Replacements in a minibinder against a Clostridium hemerythrin family protein

The starting design is an 83-residue minibinder that lays its first and third helices against a mostly helical surface of a hemerythrin family protein from Clostridium. All structures and outcomes described here are computed predictions, plausible but not verified by measurement.

Target sequence: MFKWKKEYETGITIIDEQHKELFKIGNESYDLLRNDLILDKYDKVVAILNKLLDYCEYHFSTEEEYLLNIGYKKFLSHKVQHDDFIKKIKKADIERIDHNQDGYLMEVLEFFMEWISGHILATDMDYVKYQRSLA

Starting design: QSAAERRRQAREDNEDVQIFKAHLRRLIAEYPDLKRPYSKYLNFLESLDPNEPISERAFATIAYYFRATTKAFKEYEARKAAQ

On binder helix 1, Ile19 and Phe20 cover the target patch around Leu76, Lys79 and Val80, while binder Asp16, His23 and Glu30 make polar contacts with target Ser77, Asp83 and Lys87, respectively. Binder Ile54, in a loop, meets target Lys73. On helix 3, Phe59, Ile62, Ala63 and Phe66 spread over a target surface including Leu68, Phe75 and Leu76, and binder Arg67 pairs with target Glu65. All replacements are in the binder.

1. The R57E variant's predicted affinity for the target is about that of the start. Neither arginine nor glutamate at this helix 3 position makes a lasting target contact, which probably explains why the charge reversal is tolerated.

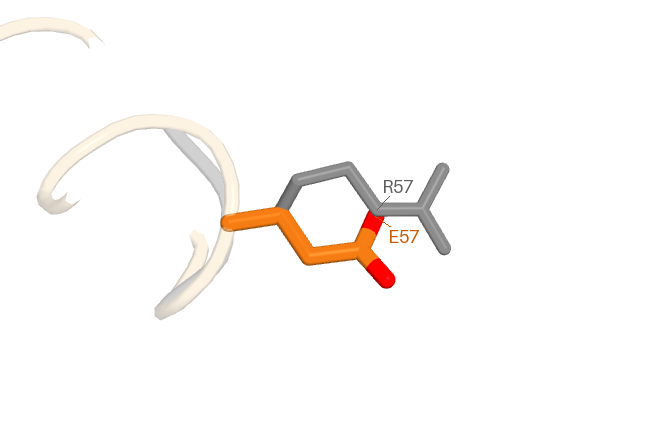
R57E, with the old side chain gray and the new one orange; target residues, blue in close-ups, are too distant to appear here. These views use one predicted model apiece and draw its polar contacts as dashes; the description keeps to bonds found in a majority of the models.

2. For A63L/R67Y, the predicted outcome is a loss of affinity. On helix 3, Leu63 rests against target Leu68 as alanine did. Binder Tyr67 lies against target Glu65 but gives up arginine's salt bridge to it and hydrogen bond to target Asn69. These polar losses are a plausible cause, although the larger residue at 63 may contribute.

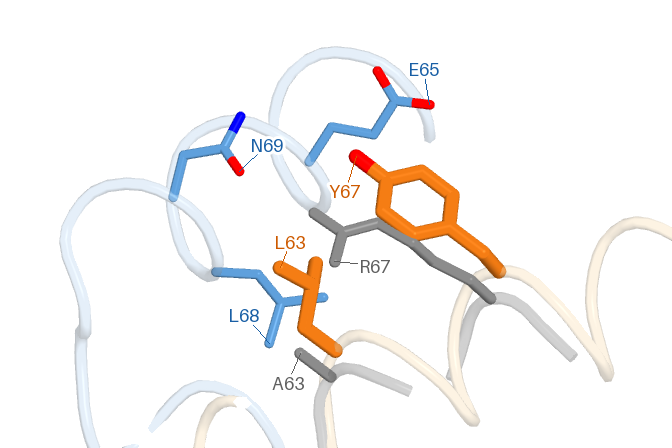
A63L/R67Y with target Glu65, Leu68 and Asn69.

3. The modelled outcome of D16E/L27K for engagement of the target is an improvement. On helix 1, the longer Glu16 retains contact with target Lys74 and a hydrogen bond to Ser77, adding packing against Leu76 and Ser77 and a bond to the Ser77 backbone. Binder Lys27 forms a salt bridge with target Asp83, where leucine had no stable partner. Binder Asp13 also pairs with target Lys73, and binder Ile19 meets target Ser77. This trial cannot apportion the gain, and both replacements enter the running best.

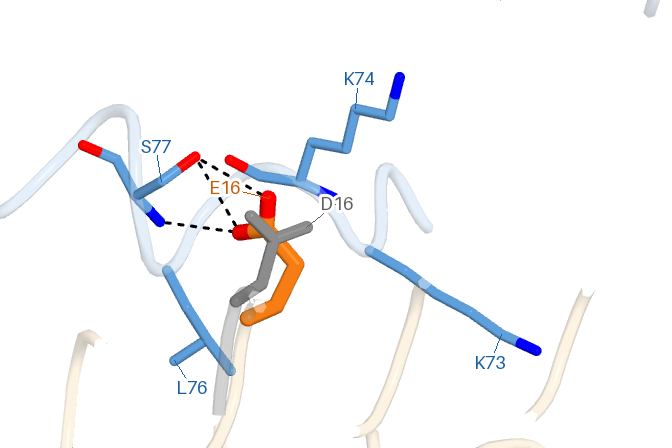
D16E with target Lys73, Lys74, Leu76 and Ser77.

4. Against the running best, F20Y/K27E is predicted to bind about equally well. Binder Tyr20 covers target Leu76, Lys79 and Val80 as phenylalanine did. Binder Glu27 exchanges the salt bridge to target Asp83 for one to Lys87, suggesting that this position can find a partner with either charge.

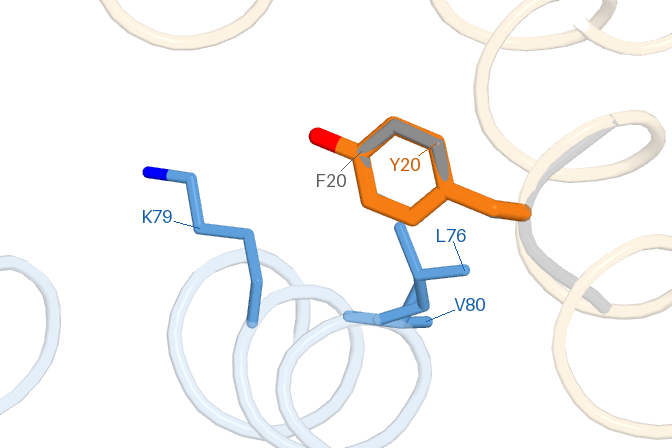
F20Y with target Leu76, Lys79 and Val80.

5. The A58D variant's computed affinity is maintained. Position 58 on helix 3 has no persistent target contact before or after, so the added carboxylate appears to have little to act on.

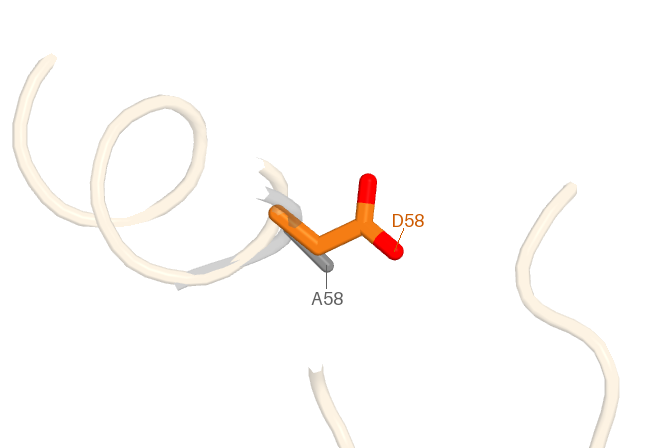
A58D, with no target residue near enough to be drawn.

6. For F20W, the prediction is a large loss of affinity. Tryptophan still contacts target Leu76, Lys79 and Val80, but binder Glu16 loses its packing against target Leu76. At target Lys73, packing by binder Ile54 is lost and packing by binder Asp13 appears. The bulky indole may disturb the fit of the surrounding interface.

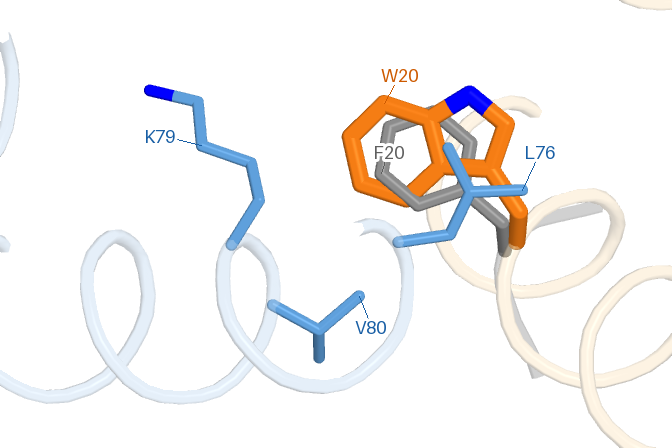
F20W with target Leu76, Lys79 and Val80.

7. E16L leaves modelled engagement of the target essentially unchanged. Leucine lies against target Lys73, Lys74 and Leu76 but lacks glutamate's hydrogen bonds to target Ser77, which also loses contact with binder Ile19. Nonpolar packing, perhaps helped by binder Asp13 settling against target Lys73, seems to compensate.

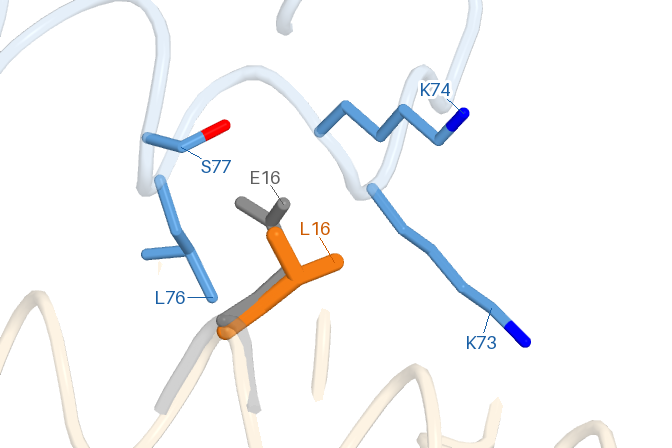
E16L with target Lys73, Lys74, Leu76 and Ser77.

8. Compared with the running best, R26A has equivalent predicted binding. This helix 1 arginine only grazes target Val80, and shortening it to alanine removes a contact that apparently contributes little.

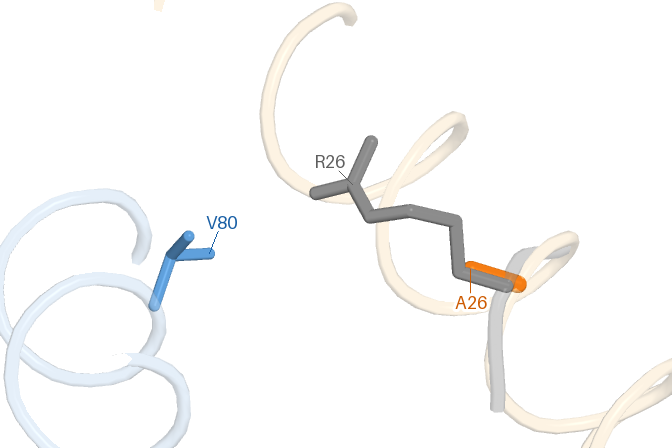
R26A with target Val80.

9. The I19L/F20Q variant's predicted affinity decreases sharply. Binder Leu19 only brushes target Ser77 and Val80, and binder Gln20 keeps target Leu76 but loses Lys79 and Val80. Binder Lys27 and Ile62 lose their contacts with target Asp83 and Leu76, respectively, although binder Arg26 gains a salt bridge to target Asp84. Erosion of the hydrophobic patch is a likely cause, but the two replacements are not tested separately.

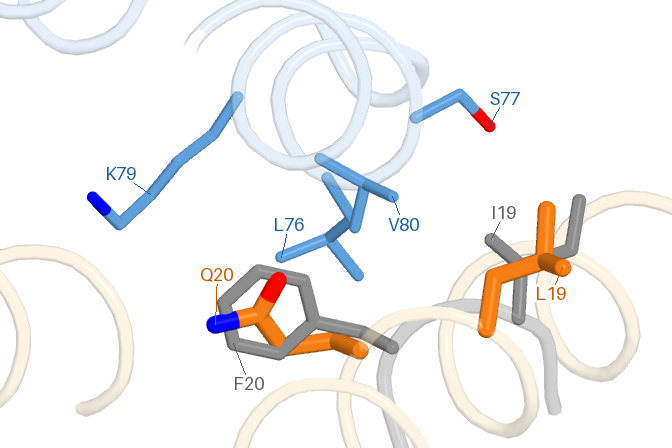
I19L/F20Q with target Leu76, Ser77, Lys79 and Val80.

10. For K27H/F66L, the computed outcome is a loss of affinity. Binder His27, shorter than lysine and usually neutral, makes no salt bridge to target Asp83. On helix 3, Leu66 retains target Leu68, Phe75 and Lys79 but no longer reaches Glu64. Binder Asp13 and Arg67 also lose polar links to target Lys73 and Asn69, respectively. Either replacement, or both, could be responsible.

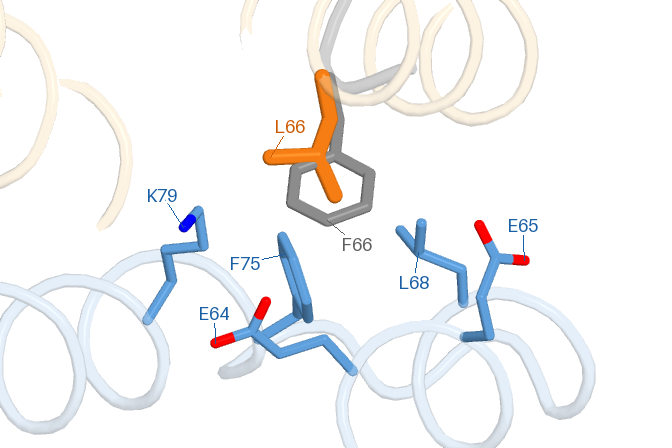
F66L with target Glu64, Glu65, Leu68, Phe75 and Lys79.

11. The predicted effect of F66H on engagement of the target is an improvement. Like phenylalanine, histidine sits against target Glu64, Leu68, Phe75 and Lys79. Binder Ile62 gains contact with target Phe75, yet target Lys73 loses its salt bridge to binder Asp13 and its backbone hydrogen bond with binder Ile54, and binder Glu77 approaches the similarly charged target Glu57. The contacts do not clearly explain the gain, though a polar ring may suit a site bordered by charges. His66 joins the running best.

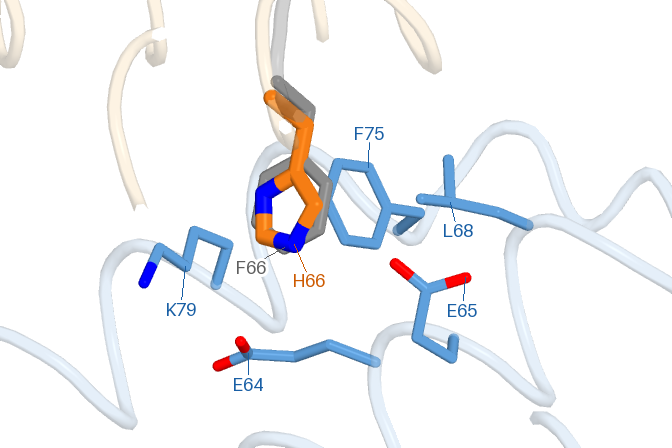
F66H with target Glu64, Glu65, Leu68, Phe75 and Lys79.

12. Set against the new running best, R26H is predicted to bind similarly. Histidine loses arginine's glancing contact with target Val80. Binder Lys27 stops packing against target Asp83, and binder Glu77 is no longer close to target Glu57; these shifts may be minor or may offset each other.

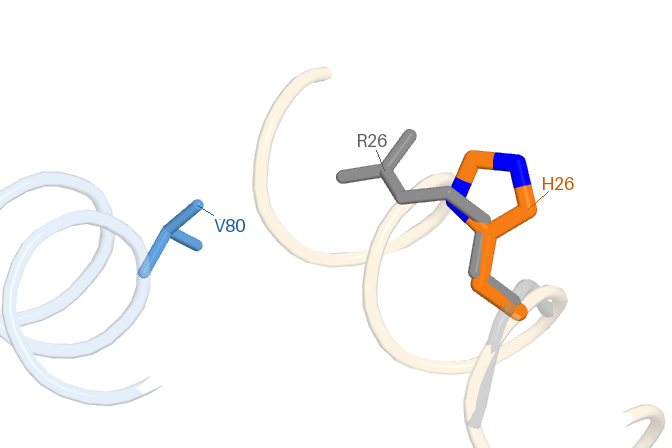
R26H with target Val80.

13. The I62H variant's modelled affinity decreases. On helix 3, histidine keeps isoleucine's contacts with target Phe75 and Leu76 and adds Leu68, but binder Lys27, Glu30 and His66 lose packing against target Asp83, Lys87 and Glu64, respectively. The salt bridge from binder Asp13 to target Lys73 returns. Position 62 has wholly nonpolar target partners, so burying a polar ring there is plausibly costly.

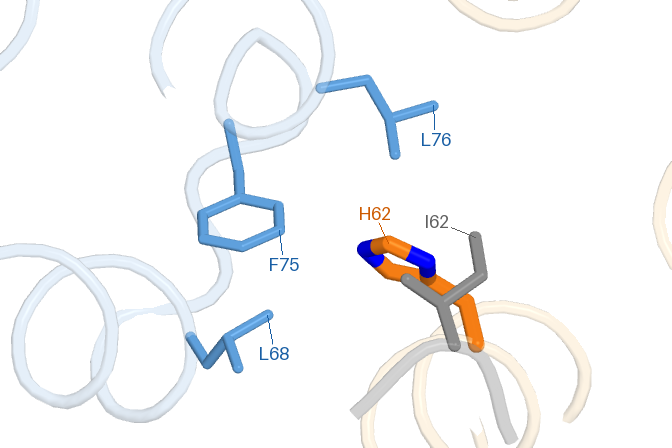
I62H with target Leu68, Phe75 and Leu76.

14. For F20M/E30N, the prediction is no appreciable change in affinity. Flexible, nonpolar Met20 preserves the binder's contacts with target Leu76, Lys79 and Val80, and binder Ile19 gains packing against that valine. Near the end of the helix 1 contact strip, Asn30 loses glutamate's salt bridge and only skims target Lys87. That bridge is either dispensable or compensated here.

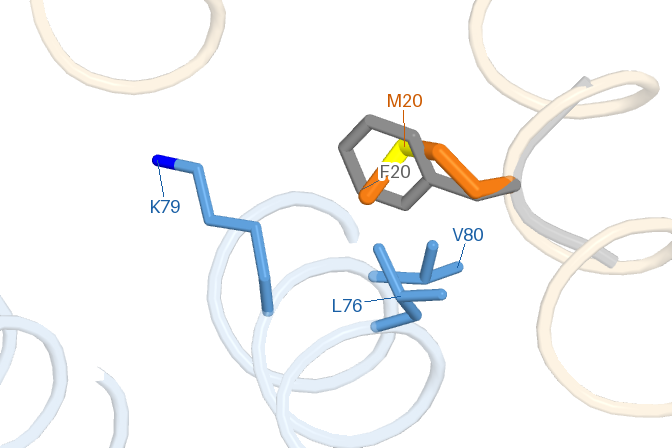
F20M with target Leu76, Lys79 and Val80.

15. The computed outcome of K74S for engagement of the target is essentially no change. Binder Lys74, on helix 3, makes only marginal contact with target Ser61, so serine probably forfeits little by having no regular partner.

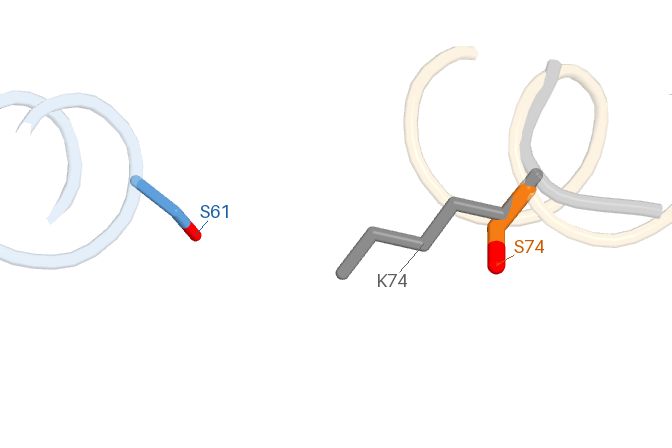
K74S with target Ser61.

16. Relative to the running best, E16D/K74P is predicted to bind worse. The shorter binder Asp16 loses the hydrogen bonds to target Ser77 and only grazes Lys73, Lys74, Leu76 and Ser77. Binder Ile19 and Ile54 also lose packing, while binder Phe59 gains target Phe75. Binder Pro74 has no lasting target contact, but proline can distort a helix, so the loss cannot be assigned to Asp16 alone.

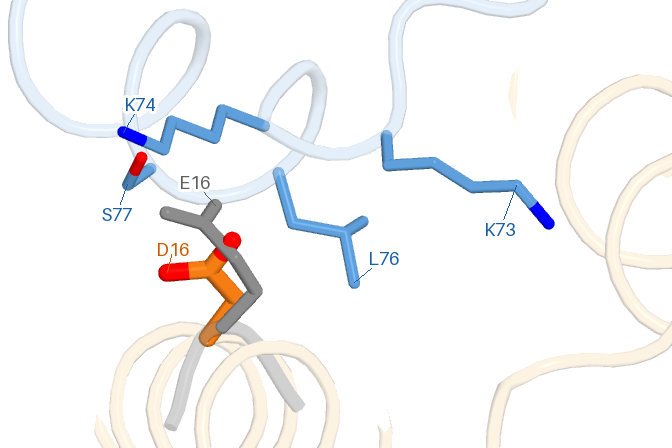
E16D with target Lys73, Lys74, Leu76 and Ser77.

17. The F20Y/K27R variant's expected affinity is maintained. Binder Tyr20 again preserves phenylalanine's contacts, whereas binder Arg27 merely brushes target Asp83 without a salt bridge, and binder Ile62 loses target Phe75. This suggests that the bridge is not essential.

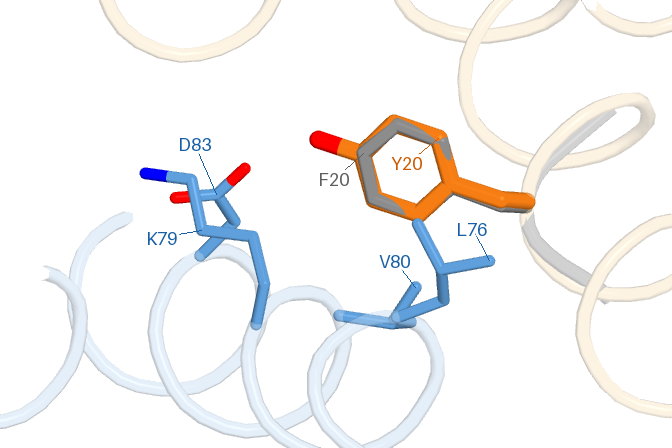
F20Y with target Leu76, Lys79, Val80 and Asp83.

18. For K27L, the predicted affinity is about unchanged. Restoring leucine removes the packing and salt bridge with target Asp83, and binder Glu30 loses packing against target Lys87. Tolerance of this reversion points to Glu16 as the likelier source of the gain in trial 3, although the background now includes His66. The running best keeps Lys27.

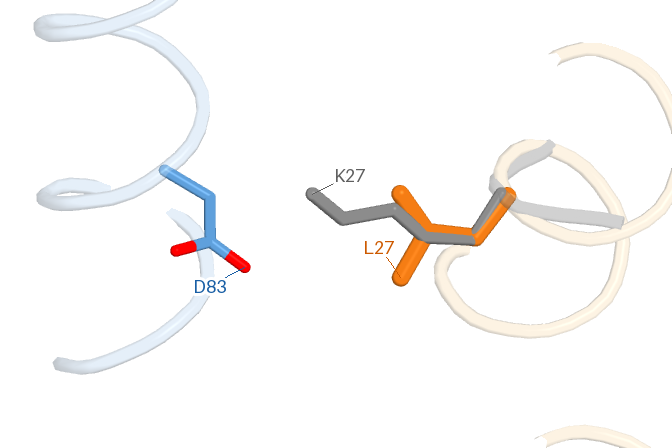
K27L with target Asp83.

The best design overall is D16E/L27K/F66H. It is predicted to bind far better than the start, and its interface is modelled with confidence.

Final design: QSAAERRRQAREDNEEVQIFKAHLRRKIAEYPDLKRPYSKYLNFLESLDPNEPISERAFATIAYYHRATTKAFKEYEARKAAQ

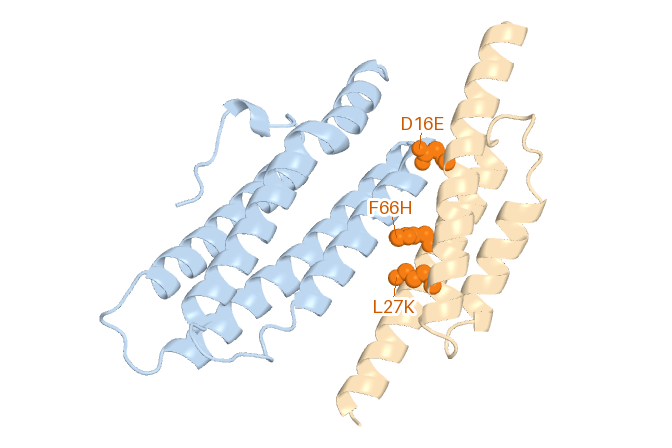
The final complex, with the target pale blue, the binder pale orange and the side chains that differ from the start as orange spheres.

The predictions favor a binder that covers target Leu68, Phe75, Leu76 and Val80 with well-fitted, mostly nonpolar side chains. Binder position 20 suits phenylalanine, with tyrosine and methionine tolerated in paired replacements, and position 62 prefers isoleucine to histidine. Position 16 appears to need a side chain that packs against target Leu76, as glutamate and leucine do, while position 66 favors histidine over phenylalanine. Binder Arg67 is worth retaining opposite target Glu65, although its role is not isolated; binder His23, Ile54 and Phe59 also form part of the interface but are untested. Binder positions 26, 57 and 58 tolerate the replacements tried, and position 27 does not require a salt bridge. The predictions most strongly disfavor tryptophan at 20 and the I19L/F20Q pair, and also argue against I62H, A63L/R67Y, K27H/F66L and E16D/K74P.